# Editing a minibinder against a bacterial 4a-hydroxytetrahydrobiopterin dehydratase

The target was a bacterial 4a-hydroxytetrahydrobiopterin dehydratase, an enzyme of pterin cofactor recycling. Its site combined a largely hydrophobic helix face, an exposed strand edge with neighboring loops, and the C-terminal region.

Target sequence: MKDALPWAEDGAGLHKTFVFDDFKAAIGFTVEVARLAEDADHHPDIDLRWNKVTLTLVTHSAGNKITEKDRSLADRIDKIPAETVALRTQGVFTLDWTA

Starting binder, 89 residues: GRRFRLDDPEKQRAIEEALAAAERVAEDEDADATEAFDRLAEAFRQLLASPPFEDWPIRLRPDPGGRRVSSSELRALIYLFFTLRALAQ

This is the structural model for those sequences.
Amino acid sequence: MKDALPWAEDGAGLHKTFVFDDFKAAIGFTVEVARLAEDADHHPDIDLRWNKVTLTLVTHSAGNKITEKDRSLADRIDKIPAETVALRTQGVFTLDWTA
Amino acid sequence: GRRFRLDDPEKQRAIEEALAAAERVAEDEDADATEAFDRLAEAFRQLLASPPFEDWPIRLRPDPGGRRVSSSELRALIYLFFTLRALAQ
Repeated sequence: MKDALPWAEDGAGLHKTFVFDDFKAAIGFTVEVARLAEDADHHPDIDLRWNKVTLTLVTHSAGNKITEKDRSLADRIDKIPAETVALRTQGVFTLDWTA
Repeated sequence: GRRFRLDDPEKQRAIEEALAAAERVAEDEDADATEAFDRLAEAFRQLLASPPFEDWPIRLRPDPGGRRVSSSELRALIYLFFTLRALAQ
């Protein structure tokens, strides 16, 4: 798979919408994005609309500008393996997360 | 730095009630989970508007098109909640 699809860049930041087959896959992706954000200590805006996840990356502490933190995290997000999304999605089907 | 604060007793009770109801519905794989999903999603949005998440904007926008929600979709929302809570601790 070519990974040449760019993030859209404007005055509000880097933006990309990821579209999934269903809600469960969108959740699996969102979970992995959240893990990457915590690891990087840099958090995208996340807009979860059923099967679509729109991410916005910008650095507020830099005066709302795009920085290397944004570009680095965008690259990591683009490289999330499909099997990692599937693994996170599998957590939906187990009963071990019920109270 | 990943402190998660549930310092509003009303929001905590709302999410706990919605979660308990959702977990019971999710046990039936054939259930129409739409109402339980909507209740949990609303409680979850209120939680996400609170610290520490107000500095990390995460928005849940359920499908407004009248689509029925399955138990597996409800489980997905429950899973996201537990994941975010765990990451915040």

All structures were computed, as was every verdict on whether an edit helped, hurt or left binding alone; nothing was measured.

In the starting model, binder residues 57–61 ran alongside the target strand, hydrogen bonding to the backbones of target I46 and L48. Binder helix 4 lay across target F23, I27, V31 and A34, while binder F37, R67, V69 and E73 gathered around target W50. Each variant was made from, and compared with, the best design so far, called the parent. Edits always refer to the binder.

## 1. L60V/I78M/L80T

This variant was predicted to be strongly deleterious. It gave no reliable pose, so only the parent's contacts could be read. Binder L60 had rested against target L48 and binder L80 against target I27, while I78 had no consistent partner. Shortening one leucine and making the other smaller and polar may have loosened the hydrophobic center of the interface, though no edit was isolated.

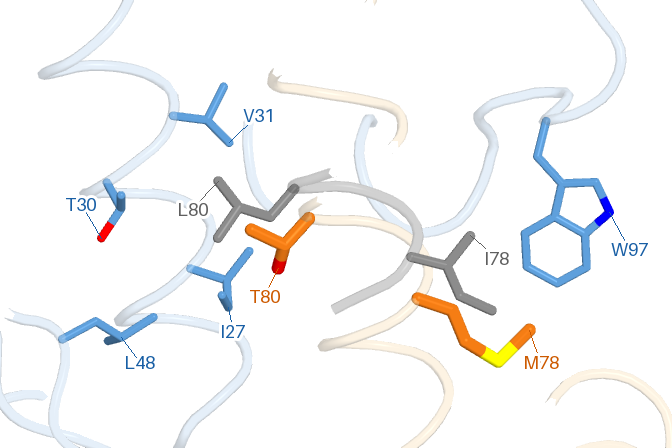
L80T and I78M near target I27, T30, V31, L48 and W97, with old side chains in gray, new ones in orange and target residues in blue. In every panel, a dashed line is a polar contact in that particular model; only those that persist from model to model count as bonds in the text.

## 2. F37E/V69N

The prediction for F37E/V69N was strongly deleterious, and the complex could not be modelled with confidence. In the parent, binder F37 touched target F23 and W50, and binder V69 also met W50. A carboxylate and an amide are costly to bury against aromatic rings, which plausibly explained the loss. The starting design remained the parent.

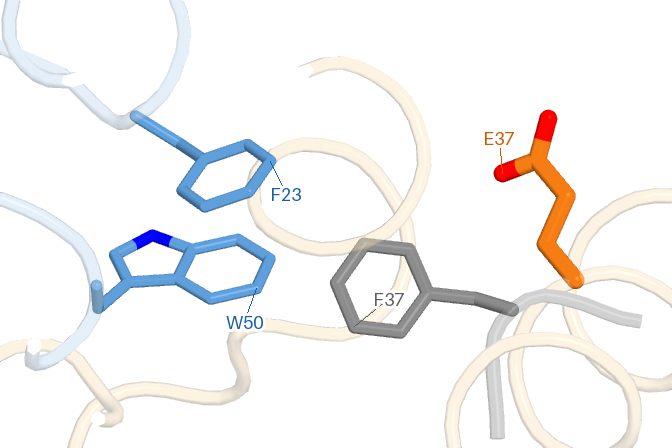
F37E beside target F23 and W50, with the variant overlaid on the parent's pose.

## 3. P57R/T83A

Together, these edits were predicted to be beneficial. Binder R57 kept the proline's backbone hydrogen bond to target I46, added a salt bridge to target D45 and reached target H60. Binder A83 touched target V31, as the threonine had. Nearby, binder W56 traded its hydrogen bond to the target P44 backbone for one to E38 and lost contact with A34 and I46.

The new charge pair was an appealing explanation, but removing a hydroxyl beside a valine could also have helped. Both edits were carried forward.

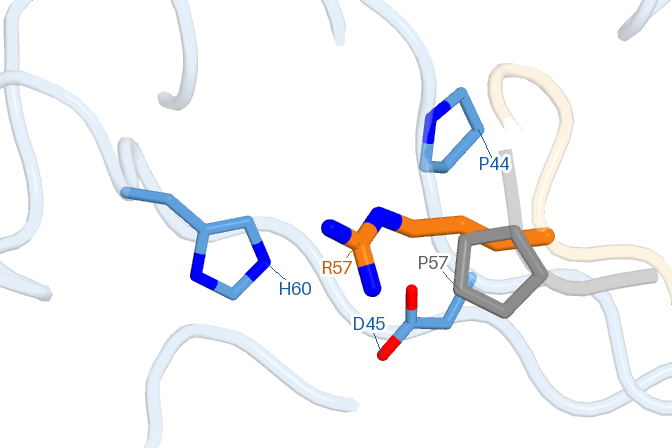
P57R with target P44, D45 and H60.

## 4. I58D/R67T/R75L

This combination was predicted to be severely deleterious, leaving no trustworthy pose. The parent's I58 had lain against target I46, its R67 against target W50 and its R75 against target L95. Aspartate favors strands poorly and would bring a charge to a hydrophobic contact, making I58D a reasonable suspect. The loss of either long arginine side chain might also have mattered.

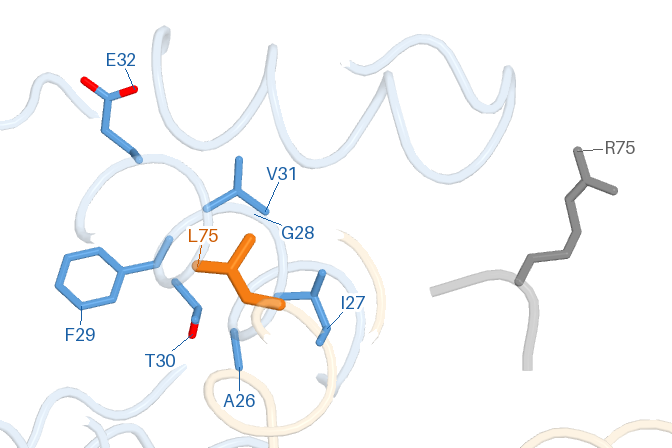
R75L, with the variant overlaid on the parent's pose and target residues A26 through E32 drawn.

## 5. R61H/R75F

R61H/R75F was predicted to be neutral. Binder H61 replaced the arginine's salt bridge to target D47 with a hydrogen bond, kept the backbone bond to target L48 and removed a positive charge from beside target R49. Binder F75 met target F93 and W97 instead of L95, and binder I78 also reached W97. Elsewhere, binder P62 left target W50, and binder Y79 lost its hydrogen bond to the target R88 backbone. Gains and losses may have cancelled, and the parent was kept.

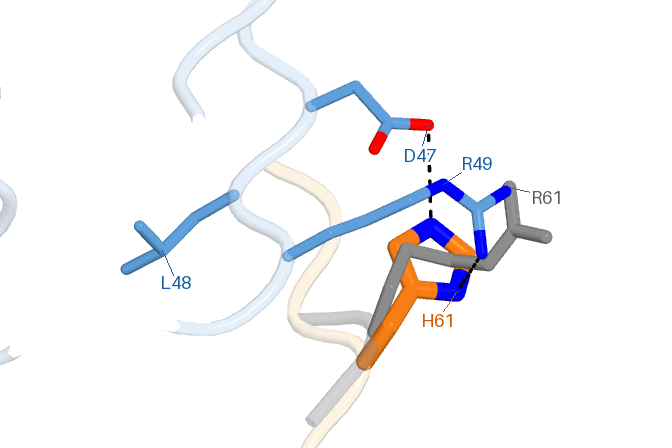
R61H beside target D47, L48 and R49.

## 6. R61K/E73F/L87K

A strongly deleterious effect was predicted here, with no dependable pose. Lysine preserved the charge at position 61, which had just tolerated histidine, so suspicion fell more on the other edits. Binder E73 had fitted against target F23 and W50, where phenylalanine may have been too bulky. Binder L87 had touched target A34 and R35, so lysine would have put a charge near a small nonpolar residue and an arginine.

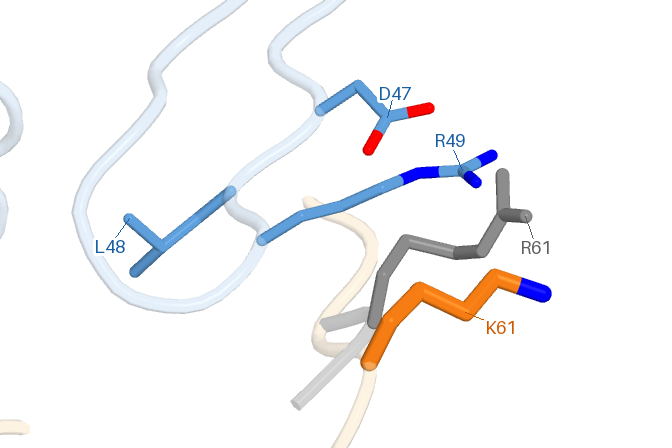
R61K with target D47, L48 and R49.

## 7. P64K/A76N

The pair was predicted to be deleterious. Binder A76 had nestled among target F23, K24, I27 and V92, whereas N76 retained only F23 and K24. Position 64 grazed target W50 both before and after. Binder P62 gained a backbone hydrogen bond to W50, and binder R2 lost a salt bridge to target E38. The likeliest reading was that a larger, polar amide suited the snug, mostly hydrophobic space at 76 poorly. Neither edit was kept.

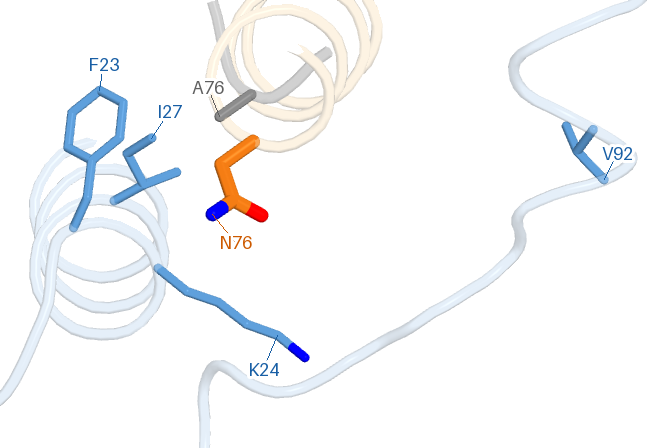
A76N among target F23, K24, I27 and V92.

## 8. P62N/P64R/F82I

These edits were predicted to be beneficial as a set. Binder R64 lay against target W50, which the proline had only brushed, and binder D63 and R61 gained contacts with target R49 and L48, respectively. However, binder N62 gave up target F23 and W50, and binder I82 lost the phenylalanine's contact with target W97. The binder's R2 and W56 also lost their polar bonds to target E38, and its Y79 left target I27.

Replacing both prolines may have let the loop settle against the target, but the contacts alone did not clearly explain the gain. This variant became the parent.

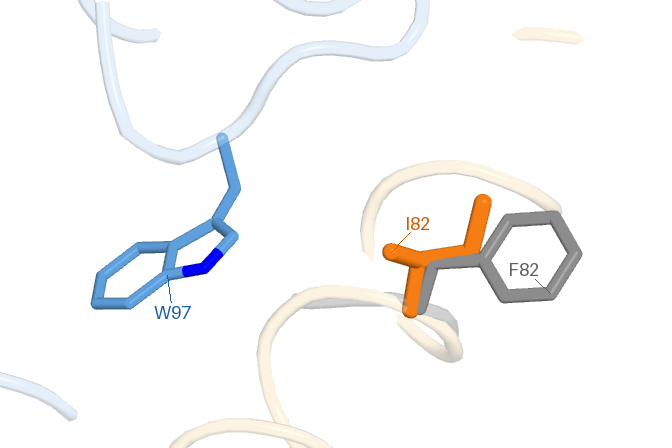
F82I and target W97.

## 9. R61D/R64K

This variant came out neutral in the prediction. Reversing the charge at binder position 61 swapped its partners: aspartate formed a salt bridge with target R49 but sat near the like charge of target D47. The backbone bond to target L48 survived, and binder K64 still met target W50. Binder D63 exchanged its contact with R49 for a backbone hydrogen bond to W50, while binder R57 lost its salt bridge to target D45. With opposite charges flanking position 61, either sign apparently met both attraction and repulsion. The parent stayed.

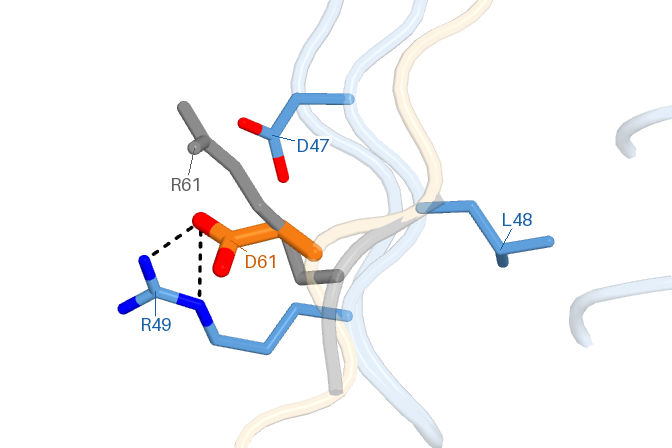
R61D next to target D47, L48 and R49.

## 10. D55K/W56F

A beneficial effect was predicted for D55K/W56F. Binder D55 had only skimmed target H43, whereas K55 formed a salt bridge with target E38. The smaller ring of binder F56 kept contact with E38 but no longer reached target A34 or H43, and binder R57 gained contact with target P44. Better charge matching or an easier fit for the ring could have been responsible. Both edits passed into the parent.

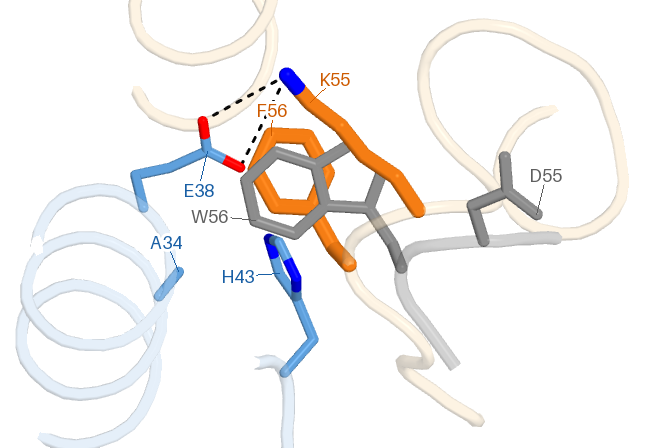
W56F and D55K with target A34, E38 and H43.

## 11. R3T/K55T/S72E

The predicted effect of these edits was neutral. Binder T55 lost the salt bridge to target E38 and only brushed E38 and H43. Binder E72 reached target K24 and F93, where serine had scarcely met K24, and position 3 stayed clear of the target. Either the new contacts offset the lost bridge or the bridge contributed little. The edits were not retained.

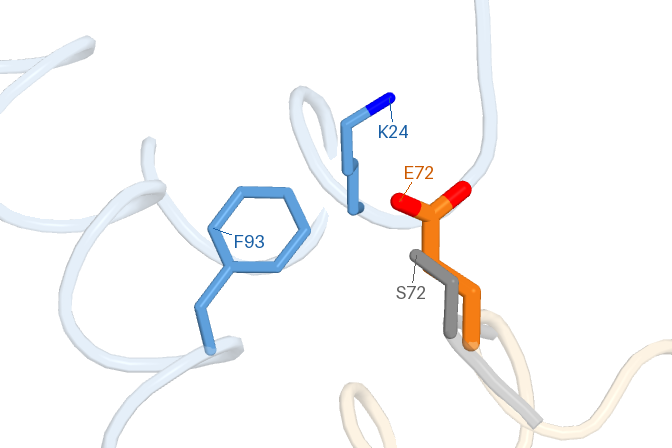
S72E beside target K24 and F93.

## 12. R61D/R85A

R61D/R85A was also predicted to be neutral. Binder D61 again kept the backbone bond to target L48 and lay near the like charge of target D47, but this time the salt bridge to target R49 came from binder D63. Neither residue at position 85 held a lasting target contact. This came close to testing R61D alone, and suggested that the backbone mattered more there than the charge. The parent was unchanged.

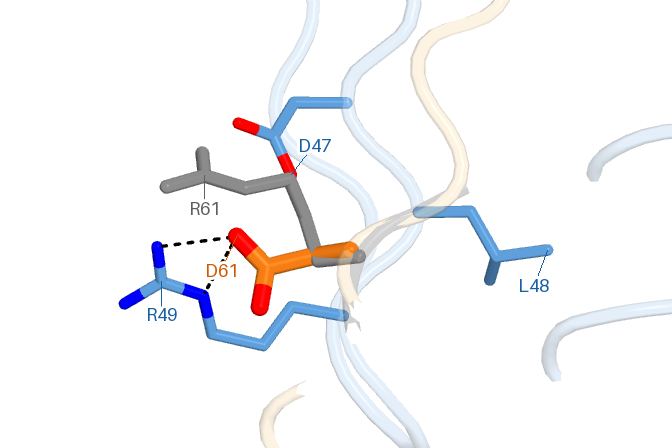
R61D and target D47, L48 and R49.

## 13. P51G/E73D

This pair was predicted to be neutral and was set aside. Binder position 51 made no consistent target contact, and binder D73 touched target F23 and W50 just as glutamate had. A shorter acid thus seemed acceptable where phenylalanine had been part of a strongly deleterious variant.

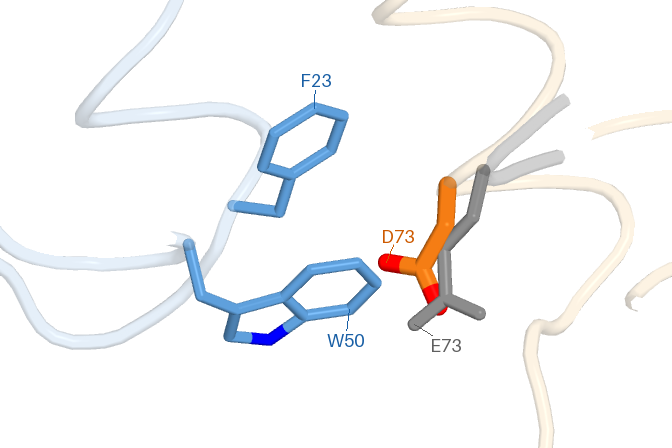
E73D with target F23 and W50.

## 14. R61V/Y79L

The outcome for R61V/Y79L was predicted to be neutral. Binder V61 lost the salt bridge to target D47 and the like-charge pairing with R49, while keeping the backbone bond to L48. Binder Y79 had touched target V31, R88, G91, V92 and L95 and hydrogen bonded to the R88 backbone; leucine retained only V92. The contacts did not explain why so much could be lost at no apparent cost, although valine's preference for extended backbones might have compensated. The parent was retained.

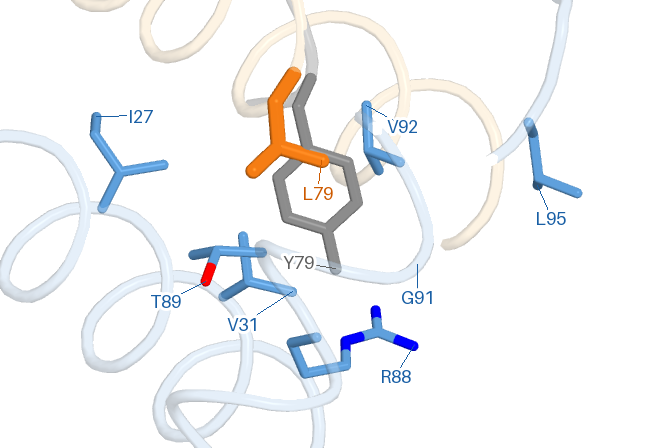
Y79L among target I27, V31, R88, G91, V92 and L95.

## 15. I82E/R85M

These edits were predicted to have a neutral effect. In the current parent's model, binder I82 did reach target L95 and W97, whereas glutamate only grazed L95. Binder M85 picked up W97, which the arginine had not held. One hydrophobic contact with the target's tail may simply have replaced another, and neither edit was carried forward.

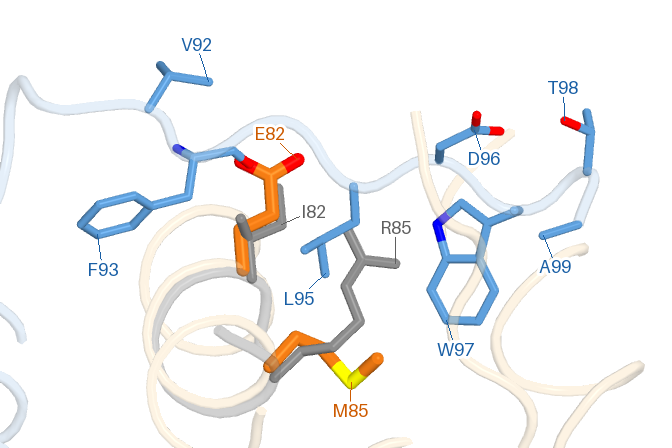
I82E and R85M near target L95, W97 and neighboring C-terminal residues.

## 16. F37G/R57D/R59A

This variant was predicted to be strongly deleterious. The pose shifted, and binder G37 lost target F23 and W50. Binder D57 faced the like charge of target D45, losing the arginine's salt bridge and its hydrogen bonds to target I46 and H60. Binder A59 no longer hydrogen bonded to the backbones of target I46 and L48. Since alanine can make those bonds, their loss probably reflected displacement of the strand. The binder's R61, D63 and R67 also lost contacts. Repulsion and the missing aromatic ring could both have contributed.

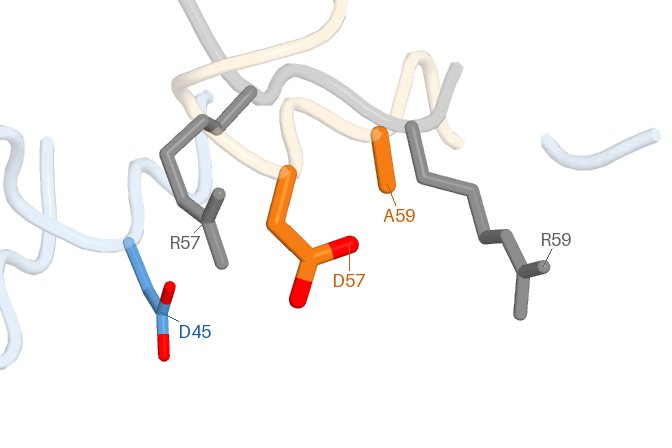
R57D and R59A with target D45, the parent overlaid on the variant's pose.

## 17. K55E/I58L

K55E/I58L was predicted to be neutral, so the parent stood. Binder E55 lost the salt bridge to target E38 and only brushed target H43. Binder L58 kept target I46 and added T30, while binder Y79 lost its packing against target R88. Position 58 appeared to accept another aliphatic residue, and the salt bridge at 55 again looked dispensable.

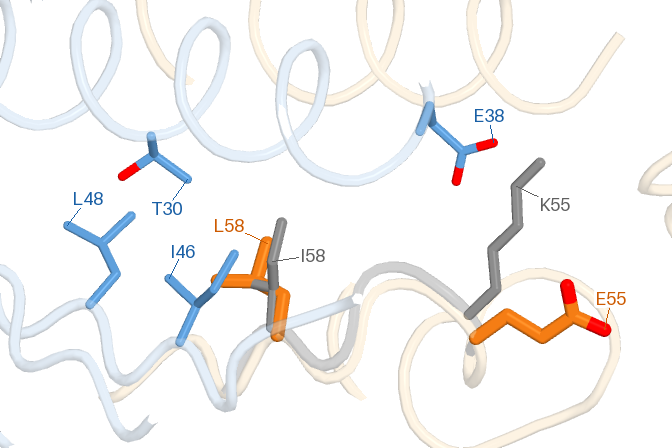
I58L and K55E with target T30, E38, I46 and L48.

## The best design

Variant 10 was the best overall, carrying D55K/W56F/P57R/P62N/P64R/F82I/T83A. Its interface was confidently modelled, and it was predicted to be a large improvement on the start.

Final binder sequence: GRRFRLDDPEKQRAIEEALAAAERVAEDEDADATEAFDRLAEAFRQLLASPPFEKFRIRLRNDRGGRRVSSSELRALIYLFIALRALAQ

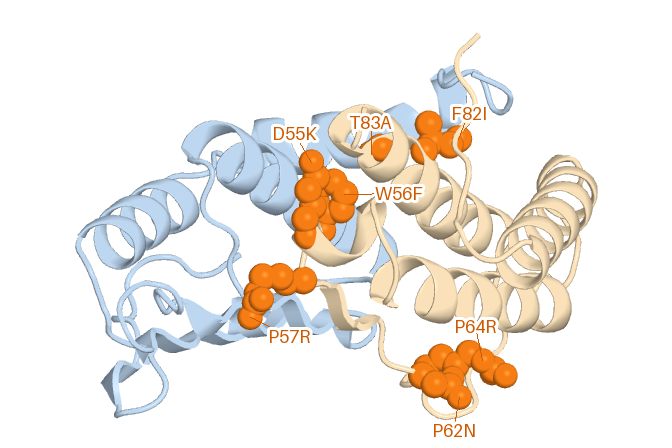
The final complex, with the target in pale blue, the binder in pale orange and side chains that differ from the start as orange spheres.

## What the predictions favored

Because edits came in groups, these preferences were inferences. The predictions favored a binder strand paired with target I46 and L48 through the backbones of residues 57, 59 and 61, with aliphatic side chains at 58 and 60. Arginine at binder 57 suited target D45, whereas position 61 accepted basic, acidic and nonpolar residues.

Around target F23 and W50, they favored an aromatic ring at binder 37, a long basic side chain at 64, the original R67 and V69, and either acid at 73. Along the target helix, they favored alanine at binder 76 and 83 and leucine at 80 and 87. Binder positions 55, 79, 82 and 85 were more forgiving.

The changes to avoid were those seen in variants predicted to be deleterious: polar or charged residues at hydrophobic binder positions 37, 58, 69, 76, 80 and 87, shrinking 37 or 60, a bulky ring at 73, and an acid at 57 facing target D45.